Interviewer: Which surface does this binder cover on its target, the anti-CRISPR-associated protein Aca2 from Gammaproteobacteria?

The target sequence is MTHYELQALRKLLMLEVSEAAREIGDVSPRSWQYWESGRSPVPDDVANQIRNLTDMRYQLLELRTEQIEKAGKPIQLNFYRTLDDYEAVTGKRDVVSWRLTQAVAATLFAEGDVTLVEQGGLTLE

The starting 72-residue minibinder is MASKKSRRKRRRSASKKDREKRLFVIMLSIAIFKINRKYKRKGVDPGNNEEYYQELYEAIPEIKEIVEELFQ

Structure prediction before any mutation:
Amino acid sequence: MTHYELQALRKLLMLEVSEAAREIGDVSPRSWQYWESGRSPVPDDVANQIRNLTDMRYQLLELRTEQIEKAGKPIQLNFYRTLDDYEAVTGKRDVVSWRLTQAVAATLFAEGDVTLVEQGGLTLE
Amino acid sequence: MASKKSRRKRRRSASKKDREKRLFVIMLSIAIFKINRKYKRKGVDPGNNEEYYQELYEAIPEIKEIVEELFQ
Repeated sequence: MTHYELQALRKLLMLEVSEAAREIGDVSPRSWQYWESGRSPVPDDVANQIRNLTDMRYQLLELRTEQIEKAGKPIQLNFYRTLDDYEAVTGKRDVVSWRLTQAVAATLFAEGDVTLVEQGGLTLE
Repeated sequence: MASKKSRRKRRRSASKKDREKRLFVIMLSIAIFKINRKYKRKGVDPGNNEEYYQELYEAIPEIKEIVEELFQ
């Protein structure tokens, strides 16, 4: 995995550098920035983990698209602006799960499949 | 419209059951990585750690339940 590919997948998952460093790399943000700048090689296990998370994003998109098509009506999705908002609804304080939910919701909105709301919409987990 | 059409084509090439199994495997792989990192931070040899094996075995039914709920 190149340093550009690592940065691209982190951004695709909507993760901040500090979040990816802690949750995926188990390193300081500075160490993660060394990987993204090409100053240090990306560890193979970190590369495999971010690929797995990216694959999960894709599978969730496929699942949610099918559910929306089966609903046969306009769908409004909750968009959790903060981890606290995500935790208040889901009971989970999980940064990566929260960011995956954002990434899926943002993509479905951008493709014209849904609208986004702060509350009262469909909950993604 | 064109992007939605393109994704729908790819989705039709895999059955719902195959997607369920794939998501389970992906989620399990993510969980195992996290558990391995947690016990590496503790400095404990996972091969002789009962808590490591307990956490690993508990992840399987937890992930199964999540996947089943997603595909209901």

Designer: It covers a mostly helical face. The binder's second helix lies along target Gln49, Asn52, Leu53, Asp55, Met56 and Gln59, a mix of polar and hydrophobic side chains, and reaches an acidic patch at Asp26 and Asp45. Its basic first helix meets target glutamates, and its third touches target Leu63. All structures and binding outcomes here are computed, not measured.

Interviewer: What happens to binding with the binder substitutions p.Arg11Trp, p.Ile26Thr and p.Ser29Gln?

Designer: It is predicted to improve, and this mutant becomes the running best. Binder Thr26 keeps isoleucine's contact with target Met56 and adds hydrogen bonds to Asp55 and Gln59. Binder Trp11 gives up a salt bridge but lies against target Tyr58 and Glu62, while position 29 stays peripheral. Threonine plausibly suits its partly polar surroundings, though no substitution can take sole credit.

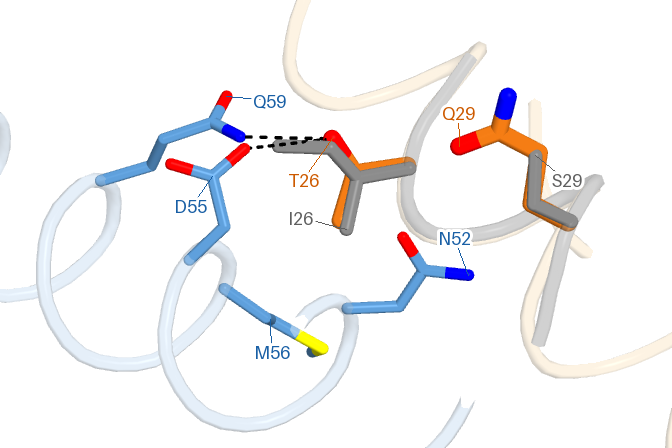
Binder p.Ile26Thr and p.Ser29Gln beside target Asn52, Asp55, Met56 and Gln59, with old side chains gray, new ones orange and target residues blue. Dashes in these pictures mark polar contacts in a single prediction; a bond that most other predictions lack is treated as absent in the text.

Interviewer: How do you rate p.Arg12His?

Designer: Neutral, by prediction, so it is not kept. Binder Arg12 touches target Glu62 and Glu66 and pairs with Glu69, whereas histidine makes no lasting contact. Those interactions appear dispensable.

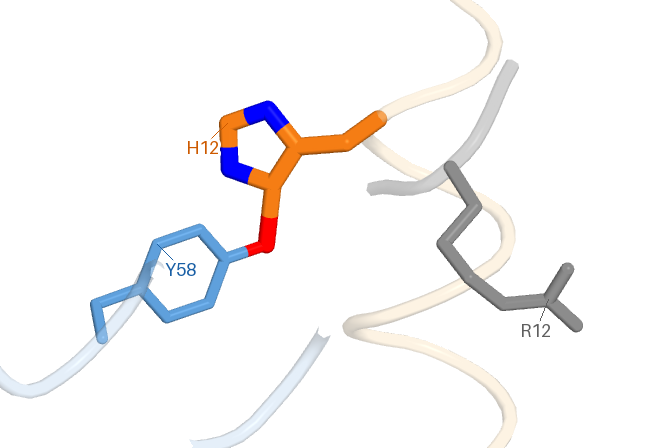
Binder p.Arg12His with target Tyr58, the old binder overlaid on the new pose.

Interviewer: Does the mutant with p.Trp11Asn, p.Ile66Lys and p.Leu70Ile bind more tightly or more loosely than the running best?

Designer: More loosely, the model says. Binder Asn11 loses tryptophan's contacts with target Tyr58 and Glu62, binder Lys66 brings a positive charge near target Lys92, and binder position 70 moves from target Leu63 to Leu60. Lost packing and repulsion could both contribute.

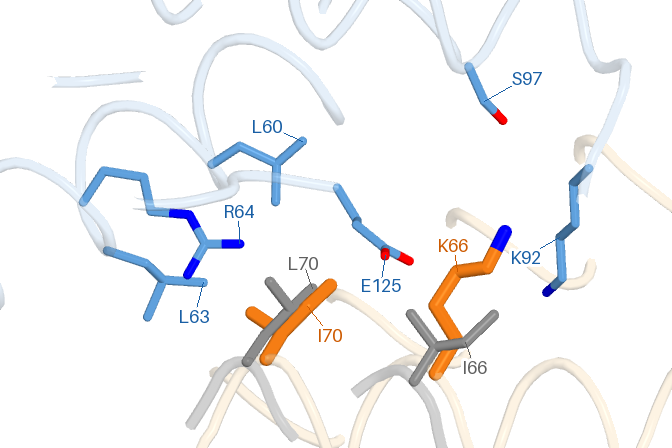
Binder p.Leu70Ile and p.Ile66Lys with target Leu60, Leu63, Arg64 and Lys92.

Interviewer: Does p.Thr26Ala gain or lose affinity?

Designer: It loses a great deal of predicted affinity, and the model cannot place the binder reliably. Alanine lacks the hydroxyl for hydrogen bonding to target Asp55 and Gln59 and offers less surface to Met56, which suggests that threonine anchors the helix.

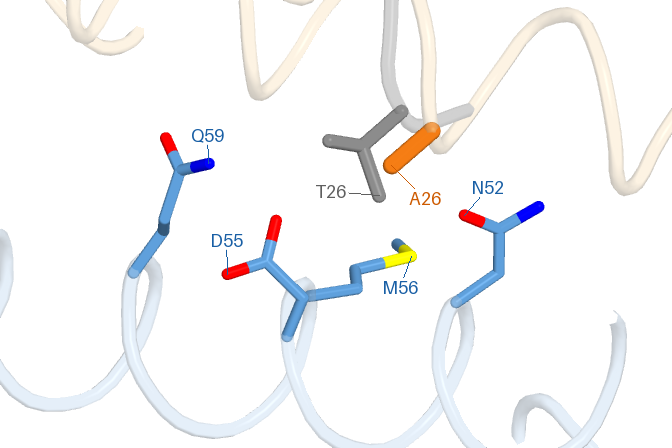
Binder p.Thr26Ala with target Asn52, Asp55, Met56 and Gln59.

Interviewer: Any binding penalty from p.Arg22Tyr?

Designer: None is predicted, and no bonus either, so arginine stays. It rests against target Gln59, which tyrosine only grazes. The binder shifts, its Arg12 losing a salt bridge to target Glu69 as its Arg7 gains one to target Asp55, so the changes may offset each other.

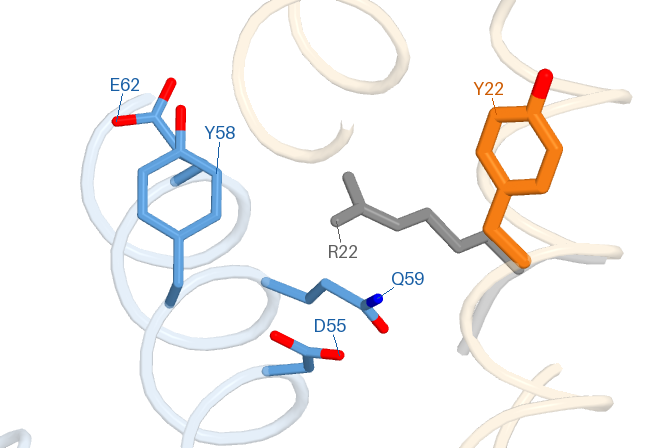
Binder p.Arg22Tyr with target Asp55, Tyr58, Gln59 and Glu62.

Interviewer: What happens if we go with p.Thr26Asn?

Designer: Modelled binding gets weaker. Asparagine still touches target Met56 and hydrogen-bonds to Asp55, but bonds to Asn52 in place of Gln59. Binder Ile30 also loses its backbone hydrogen bond with target Gln49. Polarity alone seems insufficient: which partner the side chain reaches probably matters.

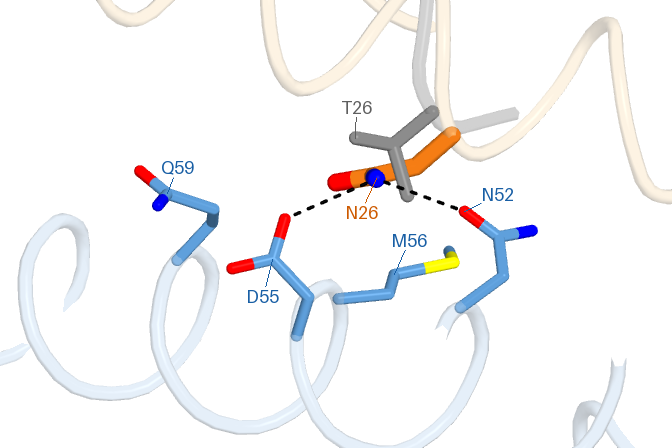
Binder p.Thr26Asn with target Asn52, Asp55, Met56 and Gln59.

Interviewer: Rate p.Arg8Lys, p.Arg22Leu and p.Ile30Val together.

Designer: Harmful, in the prediction. In a shifted pose, binder Lys8 touches target Tyr58, giving up arginine's bonds to target Thr65 and Glu111. Binder Leu22 hardly reaches target Gln59, while binder Val30 keeps isoleucine's contacts. Binder Leu70 also leaves target Leu63. The cost cannot be assigned to one substitution.

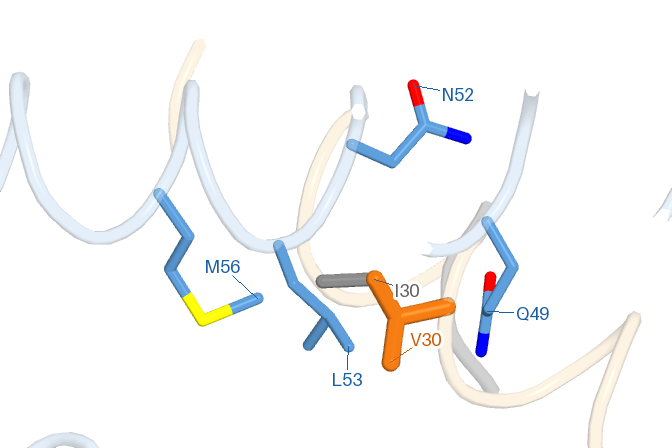
Binder p.Ile30Val with target Gln49, Asn52, Leu53 and Met56.

Interviewer: Is binding tighter or looser with p.Trp11Arg, p.Thr26His, p.Phe33Gln and p.Lys34Leu?

Designer: Looser, as computed. The binder moves, and its Arg11 holds none of tryptophan's contacts. Binder His26 bonds to target Asp55 but not Gln59, and binder Leu34 trades a salt bridge with target Asp94 for contact with Glu23. Binder Gln33 adds hydrogen bonds to target Ile24 and Gln49, apparently without making up for the losses.

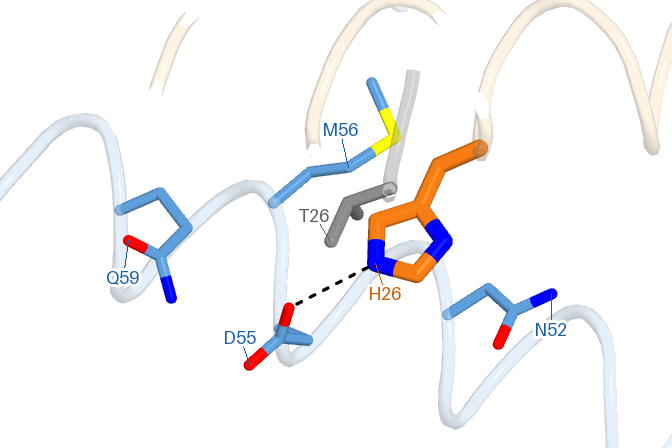
Binder p.Thr26His with target Asn52, Asp55, Met56 and Gln59.

Interviewer: Is affinity gained or lost with p.Arg12Gln, p.Leu23Ile, p.Arg37Ile and p.Arg41Lys?

Designer: Lost, according to the model. Binder Ile37 lacks arginine's salt bridge to target Asp45 and its hydrogen bond to the Gly25 backbone. Binder Gln12 lets go of the target, and binder Ile23 touches target Met56 but loses a backbone hydrogen bond with Gln59. Binder Lys41 preserves the pairing with target Asp26. The polar losses may add up.

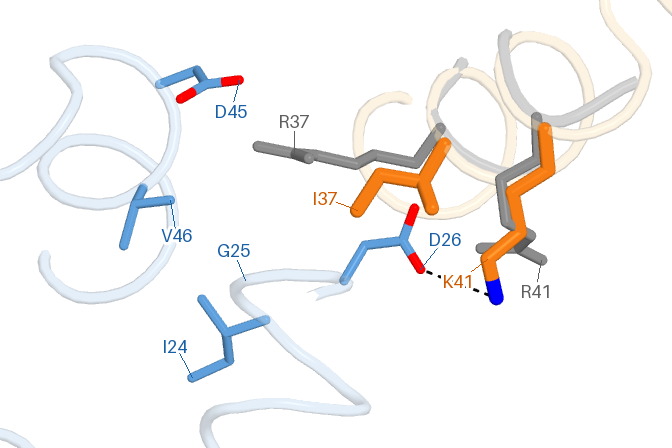
Binder p.Arg37Ile and p.Arg41Lys with target Gly25, Asp26 and Asp45.

Interviewer: Any penalty from p.Thr26Ile, p.Gln29Val, p.Arg37Asp and p.Leu70Trp?

Designer: Yes, a large predicted penalty, with no trustworthy pose from which to read new contacts. Removing the hydroxyl of binder Thr26 and putting an acid where binder Arg37 faces target Asp26 and Asp45 are plausible causes, though the valine and bulky tryptophan may contribute.

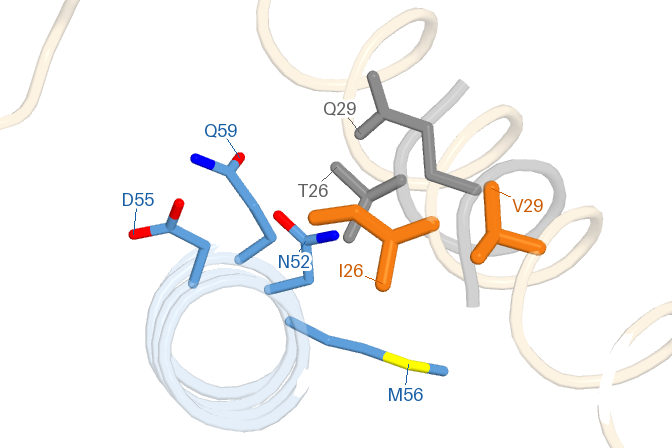
Binder p.Thr26Ile and p.Gln29Val with target Asn52, Asp55, Met56 and Gln59.

Interviewer: What happens with p.Arg22Leu alone?

Designer: Predicted binding is roughly unchanged, and the running best stands. Like tyrosine, leucine only brushes target Gln59, while binder Trp11 picks up that contact in a shifted pose. Position 22 appears tolerant, so this substitution alone does not explain the earlier loss alongside p.Arg8Lys and p.Ile30Val.

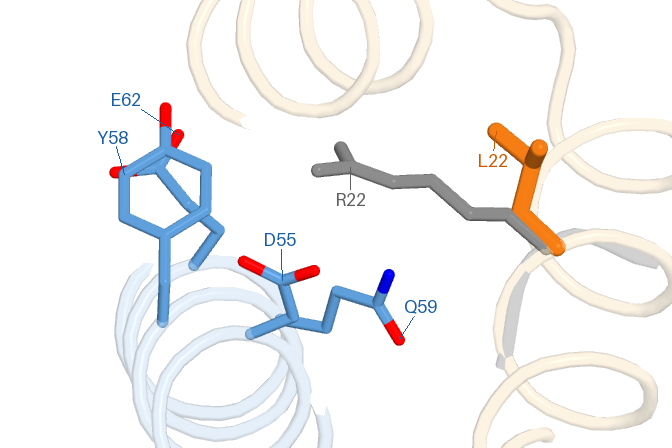
Binder p.Arg22Leu with target Asp55, Tyr58, Gln59 and Glu62.

Interviewer: How do you rate p.Phe33Met, p.Lys34His and p.Arg37Glu?

Designer: Harmful to modelled binding. Binder Glu37 puts a negative charge beside target Asp26 and Asp45, where arginine offers a positive one. Binder His34 loses the salt bridge to target Asp94, while binder Met33 covers much the same surface as phenylalanine. Repulsion is a reasonable suspect, but it is not isolated.

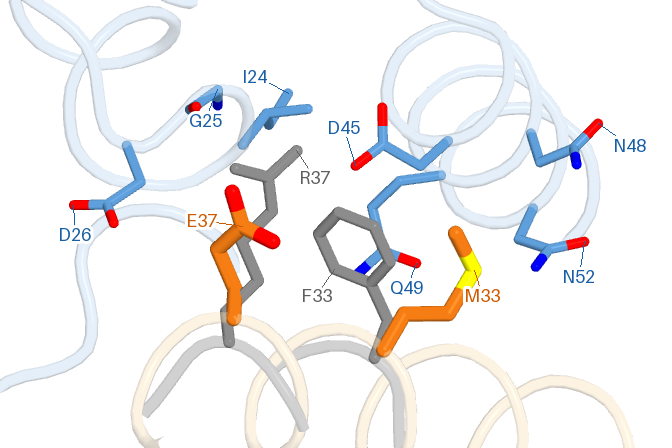
Binder p.Arg37Glu and p.Phe33Met with target Asp26, Asp45, Asn48 and Gln49.

Interviewer: Do p.Lys4Arg, p.Arg8Lys and p.Arg12Gly tighten or loosen binding?

Designer: Neither; the mutant is expected to bind about as well and is not kept. All three positions disengage, giving up contacts that include salt bridges to target Glu69 and Glu111. Exposed salt bridges compete with water and often contribute little, which may be the case here.

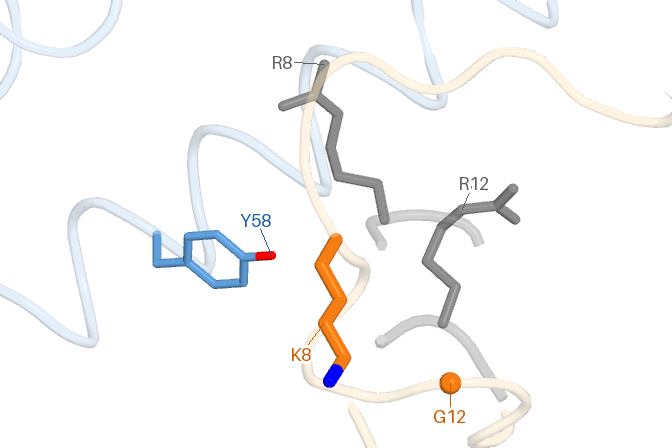
Binder p.Arg8Lys and p.Arg12Gly with target Tyr58, the old binder overlaid on the new pose.

Interviewer: Does p.Ile66Glu gain or lose affinity?

Designer: It gains predicted affinity and joins the running best. Isoleucine scarcely meets target Lys92, whereas binder Glu66 forms a salt bridge with it. Binder Leu70 also gains contact with target Leu60. Charge complementarity would fit both this gain and the loss in the mutant carrying lysine here.

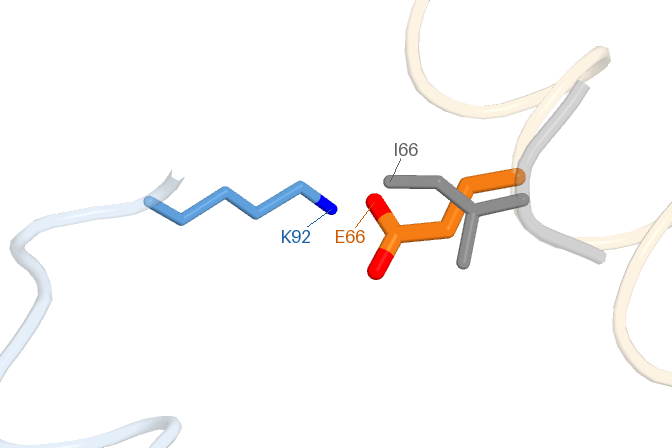
Binder p.Ile66Glu with target Lys92.

Interviewer: Any penalty from p.Arg7Met, p.Thr26Ser and p.Leu70Met?

Designer: Yes, the model predicts one. Binder Ser26 keeps the hydrogen bond to target Gln59 but, lacking threonine's methyl group, loses Met56. Binder Met70 loses target Leu60, and binder Ile30 loses target Gln49 and Asn52. Position 7 has little contact either way. Poorer packing is a likely reason, though the substitutions are not separated.

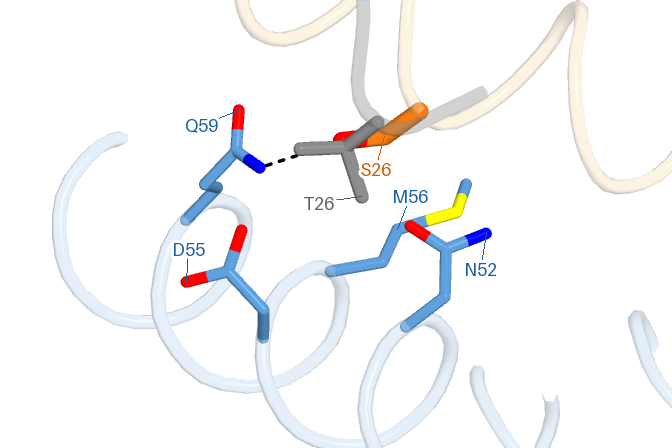
Binder p.Thr26Ser with target Asn52, Asp55, Met56 and Gln59.

Interviewer: What happens if we go with p.Phe33Gly?

Designer: Computed binding improves, and glycine is carried forward. Phenylalanine lies against target Ile24, Asp45, Val46 and Gln49, while glycine merely skims Gln49, so its own contacts do not explain the gain. Removing the ring may let its neighbors settle: binder Lys34 switches from target Asp94 to Glu23, and binder Arg37 gains packing against target Gly25 and Asp45.

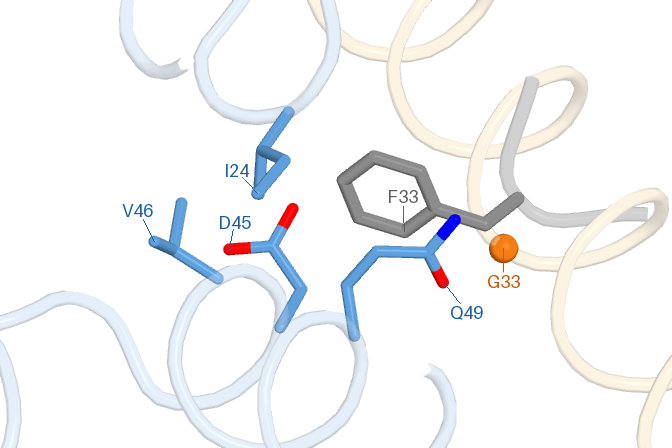
Binder p.Phe33Gly with target Ile24, Asp45, Val46 and Gln49.

Interviewer: Rate p.Ile30Val on its own.

Designer: Neutral, as modelled, so isoleucine stays. Valine keeps the backbone hydrogen bond with target Gln49 and the contacts with Asn52, Leu53 and Met56. Either branched hydrophobic side chain seems sufficient.

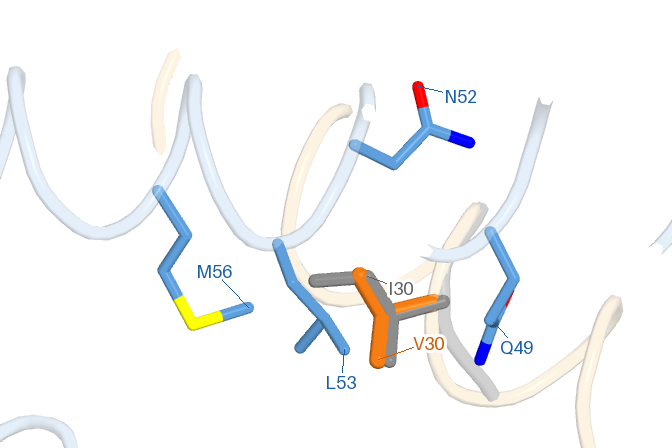
Binder p.Ile30Val with target Gln49, Asn52, Leu53 and Met56.

Interviewer: Is binding tighter or looser with p.Met1Gln, p.Arg7Val, p.Arg37Ile and p.Pro61Lys?

Designer: Tighter, by prediction, making this the running best. Binder Ile37 gives up arginine's salt bridge and hydrogen bond but still touches target Asp45. Binder Arg41 takes over the bond to the target Gly25 backbone and reaches Val27. Binder Gln1, Val7 and Lys61 make no lasting contact. The earlier mutant with Ile37 has Lys41 and Phe33, so context may explain the different outcomes, but no single substitution earns the credit.

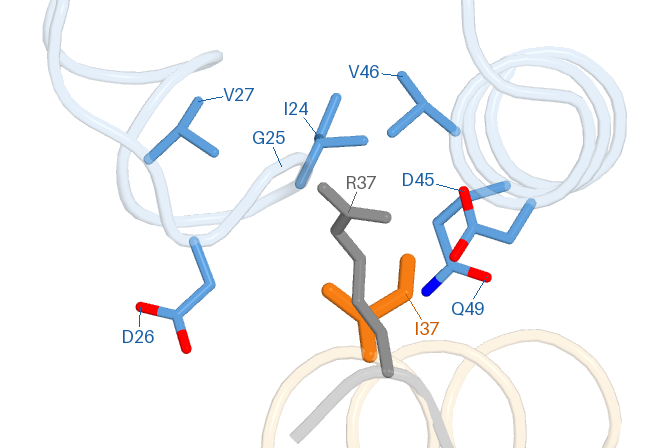
Binder p.Arg37Ile with target Gly25, Asp26, Val27 and Asp45.

Interviewer: Which design is best overall?

Designer: That last mutant, which is predicted to bind far better than the start. It carries p.Met1Gln, p.Arg7Val, p.Arg11Trp, p.Ile26Thr, p.Ser29Gln, p.Phe33Gly, p.Arg37Ile, p.Pro61Lys and p.Ile66Glu.

Its sequence is QASKKSVRKRWRSASKKDREKRLFVTMLQIAIGKINIKYKRKGVDPGNNEEYYQELYEAIKEIKEEVEELFQ

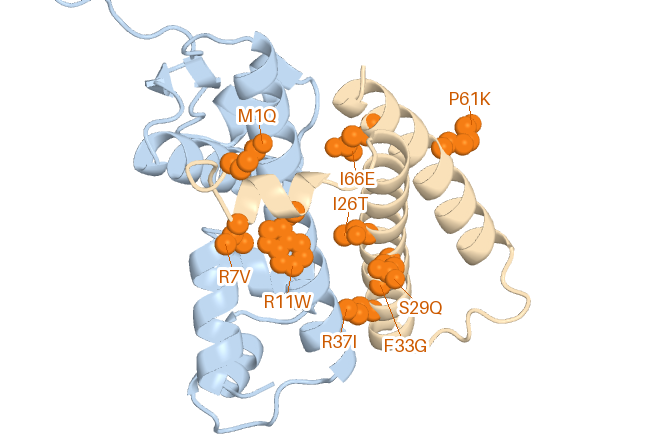
The whole final complex, with the target pale blue, the binder pale orange and side chains that differ from the start as orange spheres.

Interviewer: What does this target want from a binder?

Designer: The predictions favor threonine at binder position 26, apparently because it both hydrogen-bonds to target Gln59 and fits against Met56. Around it, hydrophobic binder Leu23, Met27 and isoleucine or valine at 30 line the same target helix. They also favor glutamate at binder 66, opposite target Lys92, and glycine over phenylalanine at 33, each supported by a single substitution.

With less direct support, they favor binder Trp11 against target Glu62, binder Leu70 against target Leu60 and Leu63, and positive side chains at binder 34, 40 and 41 facing target Glu23, Asp45 and Asp26 respectively. Binder position 37 takes arginine or, in a suitable setting, isoleucine, while 4, 8, 12 and 22 look fairly tolerant.

The predictions argue against replacing binder Thr26, most clearly with alanine or asparagine. Combined mutants also suggest avoiding like charges across the interface, whether an acid at binder 37 or a lysine at binder 66.